# Side-chain substitutions in a minibinder against a transposase zinc finger

The target is the zinc finger of transposase IS204/IS1001/IS1096/IS1165 from unclassified Candidatus Kentron.

Target sequence: MSTSLLYHTWGIRGCTYVHARYERGNTIFRVRQNNSSLRSSCCGSREVIKRGVIERTFRAVPVGSRSIFIQIAVHRVECLKCGCVRQVKIPFASPRRSYTKSFERYALELSRHMTIQDVARHLGVSWDTVKDIQARYLRWRFDKPKLSKLKRIAIDEIYLGSRSGYLTIVMDLDSGAVVEVAEGKRFIRLKRTLFHGGP

Starting minibinder sequence: GKSPRYMIVPIEINRKMSKELIKLLIELAQYILREYKRKGGNIRYVRELASVIEDYLEERLRRRGLPAKVRIRVRVVS

A model of the two together, with the target as the first chain:
């Protein structure tokens, strides 16, 4: 195992490979942070003093049925510019997450082909972990709405000020176009062209 | 075949919907459709995705001081 293989296979960057351990069918790679990558997580300054380490373990992309983990002593640094004393950022993982960014992407890719429950079972993580990964993707994609695509829809005509909050969105499967937006519980009989298998 | 096919996404929120929320719901429904097609028409997957979207919307609304319960269903008809 080499530092280059960890980078190219598991996306582990800013670290050097130390050794591997094998426990109960798991593989655990020990890595060390490169001193040249230490920066204040508050302001980004390189003017830092080491103030201890905290052991962390990150779940990585598996190899077949074998779970892979990255174990690292994460430096805490004191910034001489801003005075912040915090763990340095881990380039291969999101803040406060115990799985790598590549694991996150892998879980999203599997979700294209499997149910959330099946993904969780396959990866050896909880249902809530997979839902969190998907929810973070949704936040990234949808927290800032794309209003320009909605100019072709007369929303004011369809929105009736619902006290119950019902909305039904009908889309053409082939084109992806929104063909109707209607108040959901009000009995607006859907046009027959929208329901070809029903009375 | 030649028959039109549609995805129908009924959404229930126990709160009055702003125009901004309606626009977001339309974007999310379009996302569900795209994922349905990418998954080869897997309705089970998109129903699970709808559950994740419910949680996302409830959290988003709570962060904005507008707590609500959200229920999303997905149907495909032809």
């Amino acid at each position: 195992m080499s530092t280059s293989l960890l980078y190219h296979t598991w996306g582990i960057r800013g670290c050097t490979y130390v050794h591997a351990r094998y426990e109960r069918g798991n593989t655990i790679f020990r890595v060390r942070q490169n001193n040249s990558s230490l920066r204040s997580s508050c302001c980004g300054s390189r003017e830092v003093i080491k103030r201890g380490v905290i052991e962390r373990t990150f779940r990585a992309v598996p190899v077949g049925s074998r779970s892979i983990f990255i174990q690292i002593a994460v430096h805490r640094v004191e910034c001489l510019k801003c005075g912040c004393v915090r763990q340095v950022k881990i380039p291969f993982a999101s803040p406060r997450r115990s799985y790598t960014k590549s694991f996150e992407r892998y879980a999203l890719e599997l979700s294209r082909h499997m149910t959330i429950q099946d993904v969780a079972r396959h990866l050896g993580v909880s249902w809530d972990t997979v839902k969190d990964i998907q929810a973070r993707y949704l936040r990234w994609r949808f927290d800032k709405p794309k209003l320009s695509k909605l100019k072709r829809i007369a929303i004011d005509e369809i929105y009736l000020g619902s006290r119950s909050g019902y909305l039904t969105i009908v889309m053409d499967l082939d084109s992806g176009a929104v063909v109707e937006v209607a108040e959901g519980k009000r009995f607006i009989r859907l046009k027959r062209t929208l329901f070809h298998g029903g009375p | 075949g030649k028959s039109p096919r549609y995805m129908i996404v009924p959404i229930e929120i126990n709160r009055k919907m702003s125009k901004e929320l309606i626009k977001l719901l339309i974007e999310l429904a379009q996302y569900i459709l795209r994922e349905y097609k990418r998954k080869g028409g897997n309705i089970r997957y998109v129903r699970e995705l709808a559950s994740v979207i419910e949680d996302y919307l409830e959290e988003r609304l709570r962060r904005r001081g507008l707590p609500a319960k959200v229920r999303i269903r997905v149907r495909v008809v032809s």

Every structure and every verdict on binding comes from a computed prediction, not a measurement.

## Glu12 to Leu, Met17 to Tyr, Glu48 to Leu

Changing binder Glu12 to Leu, Met17 to Tyr and Glu48 to Leu is expected to give a weaker binder, so the starting design remains the incumbent. Originally, Glu12 hydrogen-bonds to target Tyr166, Met17 lies against target residues 165 to 167, and Glu48 bonds to the backbone of target Ile116. Leucine cannot make those side-chain bonds, but the variant has no reliable placement, leaving the cause uncertain.

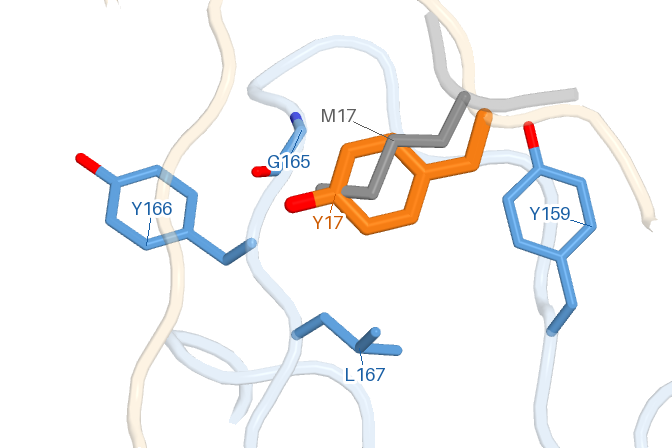
Met17 to Tyr, overlaid on the earlier pose, with the old side chain gray, the new orange, and target Tyr159, Gly165, Tyr166 and Leu167 blue. Each close-up shows one of several predicted models, with close polar atoms joined by dashes; the text goes by what most predictions agree on, which may be fewer bonds.

## Ile13 to Thr, Gln30 to Gly

With Ile13 to Thr and Gln30 to Gly, predicted binding is about the same, and the incumbent stays. Binder residue 13 bonds to target Gly165 through its backbone, which threonine does too. Glycine gives up the first helix's contact with target Val178, suggesting that this packing is dispensable.

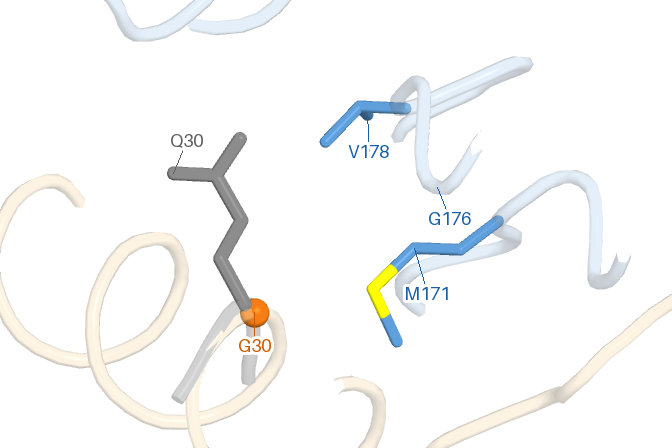
Gln30 to Gly beside target Met171, Gly176 and Val178.

## Ile8 to Trp, Ile13 to Ser

The variant carrying Ile8 to Trp and Ile13 to Ser is expected to be a comparable binder and is set aside. On the binder's first strand, tryptophan still touches target Val170 but trades Phe195 for Thr168, with no evident profit from its bulk. Serine preserves the backbone bond to target Gly165.

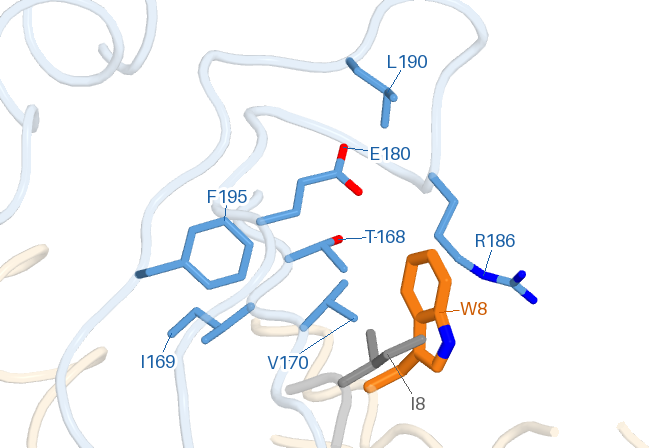
Ile8 to Trp near target Thr168, Val170 and Phe195.

## Met17 to Val, Leu33 to Tyr

Met17 to Val and Leu33 to Tyr leave expected binding little changed, and neither is kept. In the binder's first helix, Tyr33 adds hydrogen bonds to the target backbone at Leu173, Asp174 and Gly176. The shorter Val17 loses most of its loop packing, and binder Lys37 releases target Asp174, so gains and losses may cancel.

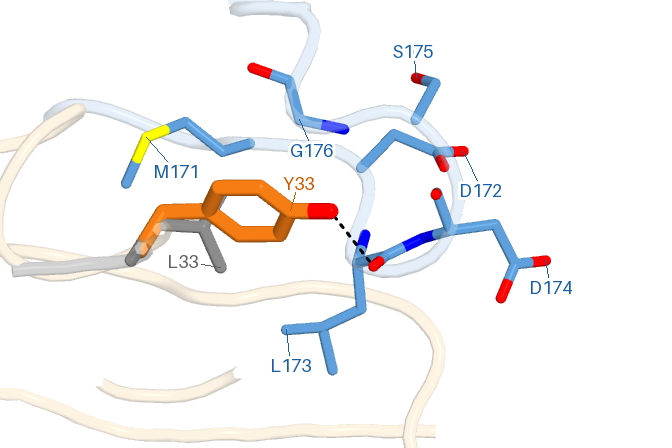
Leu33 to Tyr against target Met171 through Gly176.

## Tyr45 to Asn, Asp55 to Lys

A far weaker binder is expected from Tyr45 to Asn with Asp55 to Lys, and both are dropped. In the incumbent's second helix, Tyr45 only grazes the target, while Asp55 forms a salt bridge with target Lys131. Setting lysine against lysine may cause repulsion, but the variant cannot be positioned with confidence, and losing the aromatic ring could also matter.

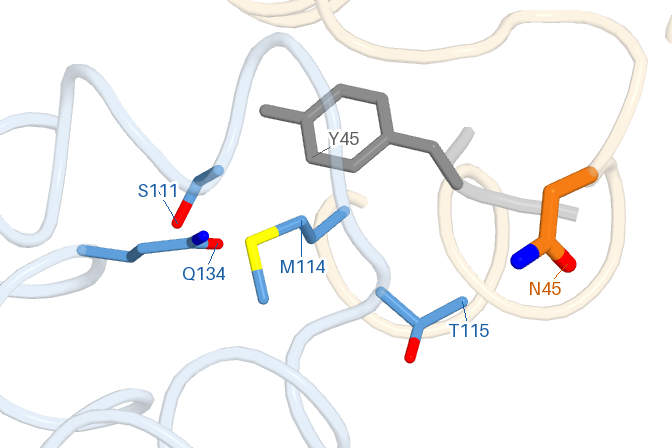
Tyr45 to Asn, overlaid on the earlier pose, near target Ser111, Met114 and Gln134.

## Ile11 to Phe, Ile26 to Val

Substituting Ile11 to Phe and Ile26 to Val yields a predicted match for the incumbent, which stays. Binder Phe11 retains its backbone bond to target Leu167 and reaches Ile169. Binder Val26 still touches target Ile169 but loses Leu150 and Val181. One hydrophobic side chain growing may offset the other shrinking.

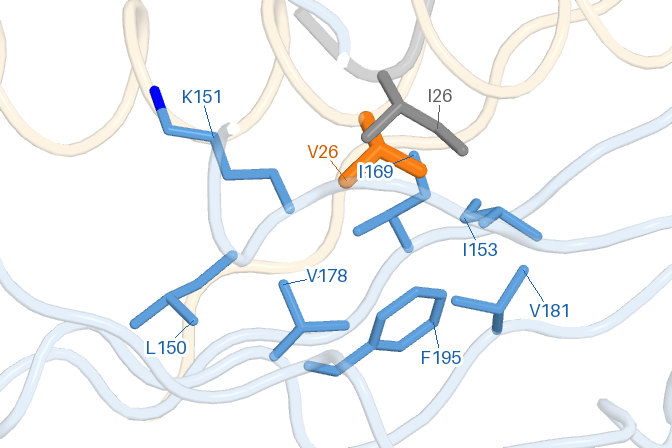
Ile26 to Val among target Leu150, Ile169 and Val181.

## Arg5 to Ser, Pro10 to Thr, Lys16 to Pro

Together, Arg5 to Ser, Pro10 to Thr and Lys16 to Pro are expected to make little difference and are not retained. Binder Ser5 stops packing against target Leu173 but keeps the backbone bond. The other two positions merely brush the target before and after, which may explain their tolerance.

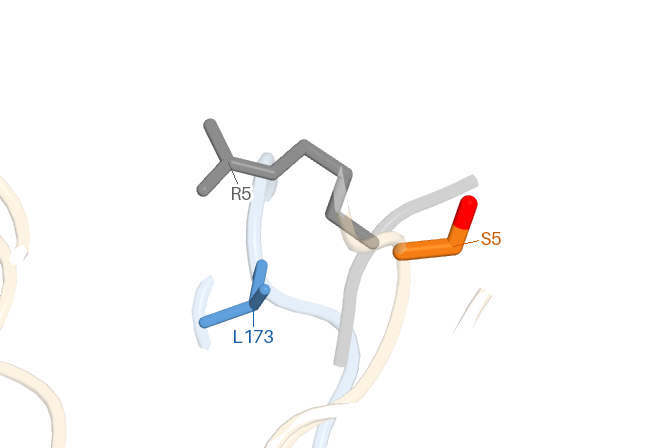
Arg5 to Ser beside target Leu173.

## Val9 to Asp, Ser18 to Asp, Lys37 to His

The combination of Val9 to Asp, Ser18 to Asp and Lys37 to His is expected to be a much weaker binder and is rejected. In the incumbent, Val9 pairs backbones with target Ile169, Ser18 skims target Tyr159, and Lys37 bonds to the target backbone at Leu173 and Asp174. A charge within this largely hydrophobic strand could disrupt pairing, and histidine may lack lysine's reach. No trustworthy pose is available to test either idea.

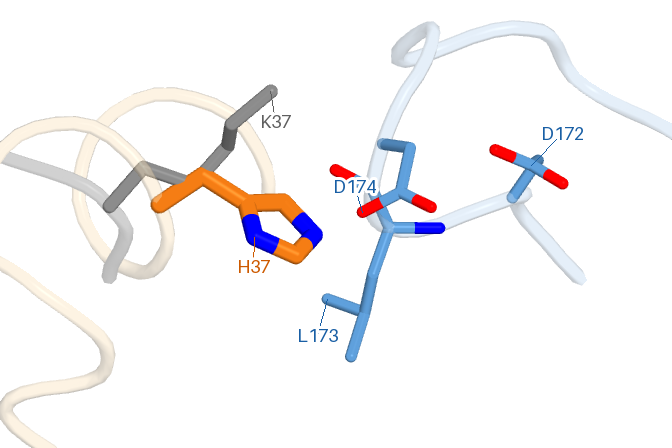
Lys37 to His, overlaid on the earlier pose, near target Asp172, Leu173 and Asp174.

## Arg5 to Glu, Lys39 to Met

Arg5 to Glu with Lys39 to Met is expected to be a stronger binder and becomes the incumbent. Binder Glu5 maintains the backbone bond to target Leu173. In the first helix, Met39 surrenders lysine's bonds to the target backbone at Ser111, Arg112 and Met114, while still resting on His113. Removing positive charge near target Arg112 may outweigh those bonds, although neither substitution is tested alone.

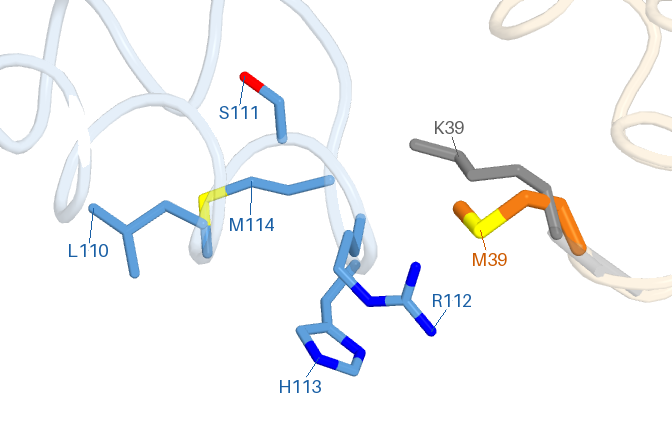
Lys39 to Met beside target Leu110 through Met114.

## Pro10 to Glu, Lys23 to Arg, Leu49 to Lys

Adding Pro10 to Glu, Lys23 to Arg and Leu49 to Lys strengthens predicted binding, and all three carry forward. Where binder Leu49 has no consistent contact, Lys49 reaches from the second helix to hydrogen-bond with target Gln134 and the Ser111 backbone. Binder Glu10 remains peripheral, and Arg23 keeps target Ile155 while losing Leu147 and Leu150. The new polar bonds are a plausible, unisolated source of the gain.

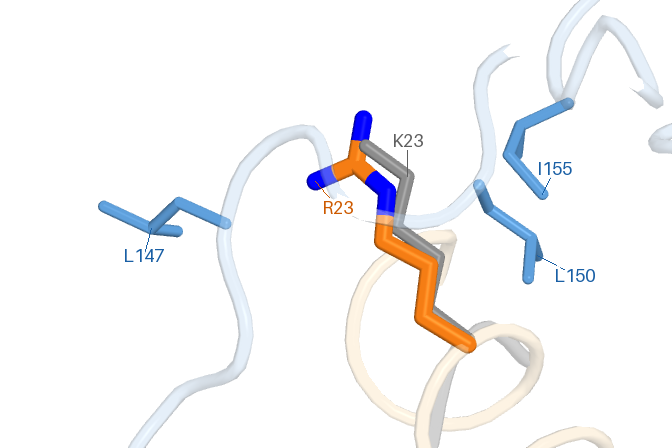
Lys23 to Arg near target Leu147, Leu150 and Ile155.

## Leu33 to Asn, Asp55 to Leu

With Leu33 to Asn and Asp55 to Leu, the variant is expected to be a stronger binder and replaces the incumbent. Binder Asn33 stays against target Met171 and bonds to the Leu173 backbone. Binder Leu55 forfeits the salt bridge but packs against target Lys131 and Ala135, perhaps suiting lysine's hydrocarbon stem and alanine's methyl group. The earlier Tyr33 variant added backbone bonds without benefit, so such bonds alone may not explain this joint result.

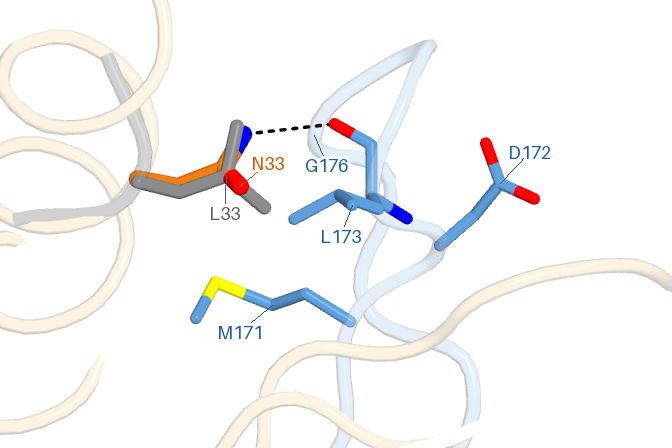
Leu33 to Asn beside target Met171, Leu173 and Gly176.

## Glu5 to Ser, Glu27 to Ala

An equivalent binder is expected from Glu5 to Ser and Glu27 to Ala, so the incumbent stands. Binder Ser5 again holds target Leu173 through the backbone alone, while Ala27 in the first helix settles against target Phe142. Neither glutamate appears essential.

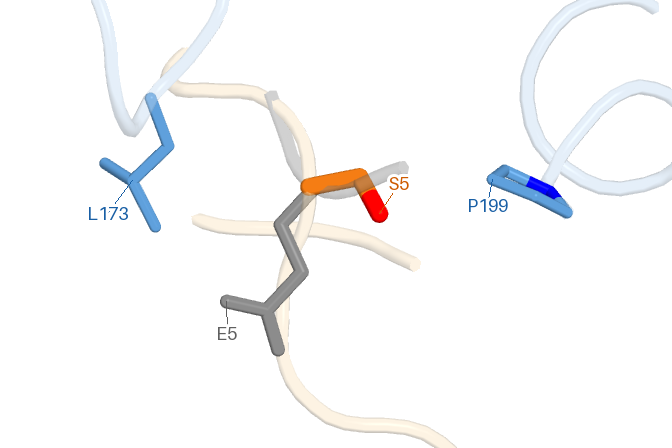
Glu5 to Ser near target Leu173 and Pro199.

## Glu5 to Phe, Ile13 to Asn, Arg60 to Tyr

The variant with Glu5 to Phe, Ile13 to Asn and Arg60 to Tyr is expected to be a weaker binder and is discarded. Binder positions 5 and 13 keep their backbone bonds, but Tyr60 cannot reproduce arginine's salt bridge to target Asp143. Contacts with target Gly165, Asp156 and Leu167 also thin out. The Asp143 bridge also lapsed in the favorable Met39 variant, so its loss is an incomplete explanation.

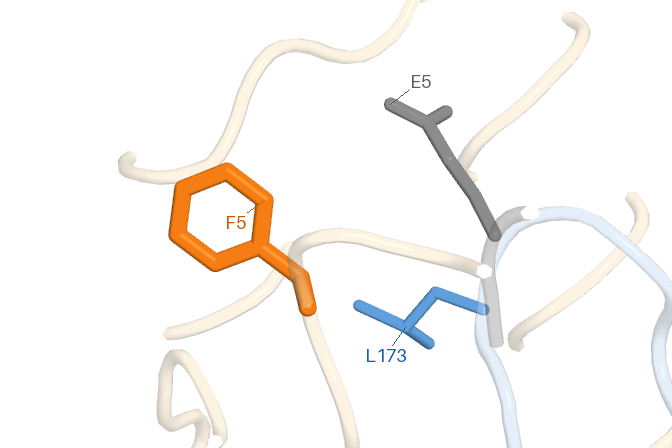
Glu5 to Phe beside target Leu173, with the old binder overlaid on the new pose.

## Lys19 to Glu, Glu20 to Val, Ala29 to Thr

Expected binding holds roughly level after Lys19 to Glu, Glu20 to Val and Ala29 to Thr, leaving the incumbent in place. In the first helix, position 19 exchanges its salt bridge with target Asp156 for packing against Ile155 and Tyr159, suggesting that the bridge is replaceable. Binder Val20 remains marginal, and Thr29 preserves contact with target Ile169 and Met171.

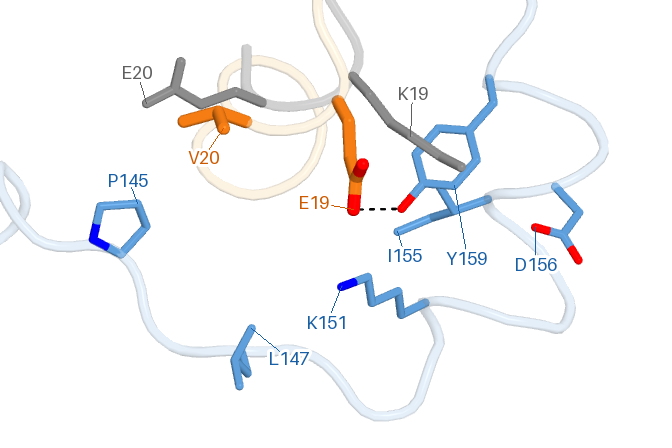
Lys19 to Glu and Glu20 to Val near target Pro145, Ile155, Asp156 and Tyr159.

## Tyr6 to Met, Val9 to Ala, Val52 to Phe

Tyr6 to Met, Val9 to Ala and Val52 to Phe are expected to produce a far weaker binder and are not adopted. Binder Met6 retains target Val170 and Val179, and Ala9 keeps its backbone bond. Binder Phe52, however, leaves valine's site on target Gln134, Ala135 and Leu138 for Ile116, Trp127 and Lys131, while binder Tyr31 and Leu55 lose some packing. The ring may be too large, though both variants that replace Val9 fare badly, so that position is also suspect.

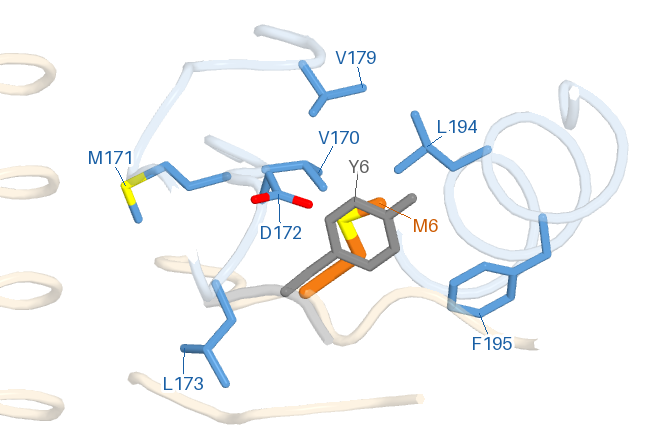
Tyr6 to Met among target Val170, Val179 and Phe195.

## The final design and what the target favors

The best design combines Arg5 to Glu, Pro10 to Glu, Lys23 to Arg, Leu33 to Asn, Lys39 to Met, Leu49 to Lys and Asp55 to Leu. Its interface is confidently modelled, and it is expected to be a far stronger binder than the starting design.

Final sequence: GKSPEYMIVEIEINRKMSKELIRLLIELAQYINREYKRMGGNIRYVREKASVIELYLEERLRRRGLPAKVRIRVRVVS

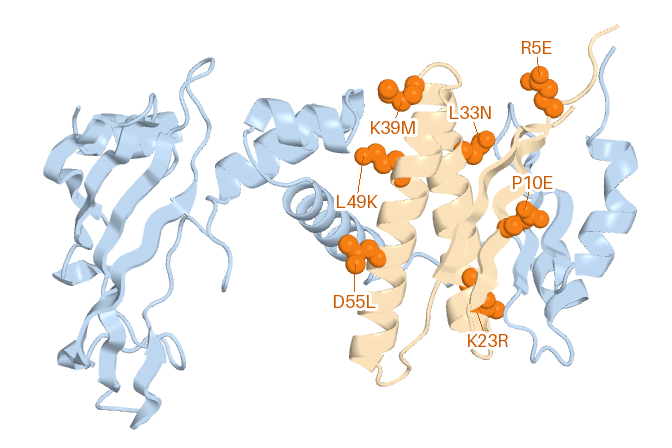
The final complex, with the target pale blue, the binder pale orange and the substituted side chains as orange spheres.

The predictions favor a binder strand whose positions 5, 7, 9, 11 and 13 pair with the target backbone from Leu173 to Gly165. Beside it, nonpolar binder residues 22, 25, 26 and 29 cover target Leu167, Ile169 and Met171, while binder Tyr31 and Tyr56 meet target Leu138 and Phe142.

The favored helices offer neutral methionine at 39, lysine at 49 to reach target Gln134, a small hydrogen-bonding residue at 33, and aliphatic side chains at 52 and 55 against target Ala135. Binder Glu48 and Lys37 bond to the target backbone, and Arg60 and Arg63 pair with target Asp143.

Because substitutions come in groups, each individual preference remains an inference. With that caution, the predictions argue against replacing binder Val9, putting a bulky ring at 52, or setting a positive charge at 55 opposite target Lys131.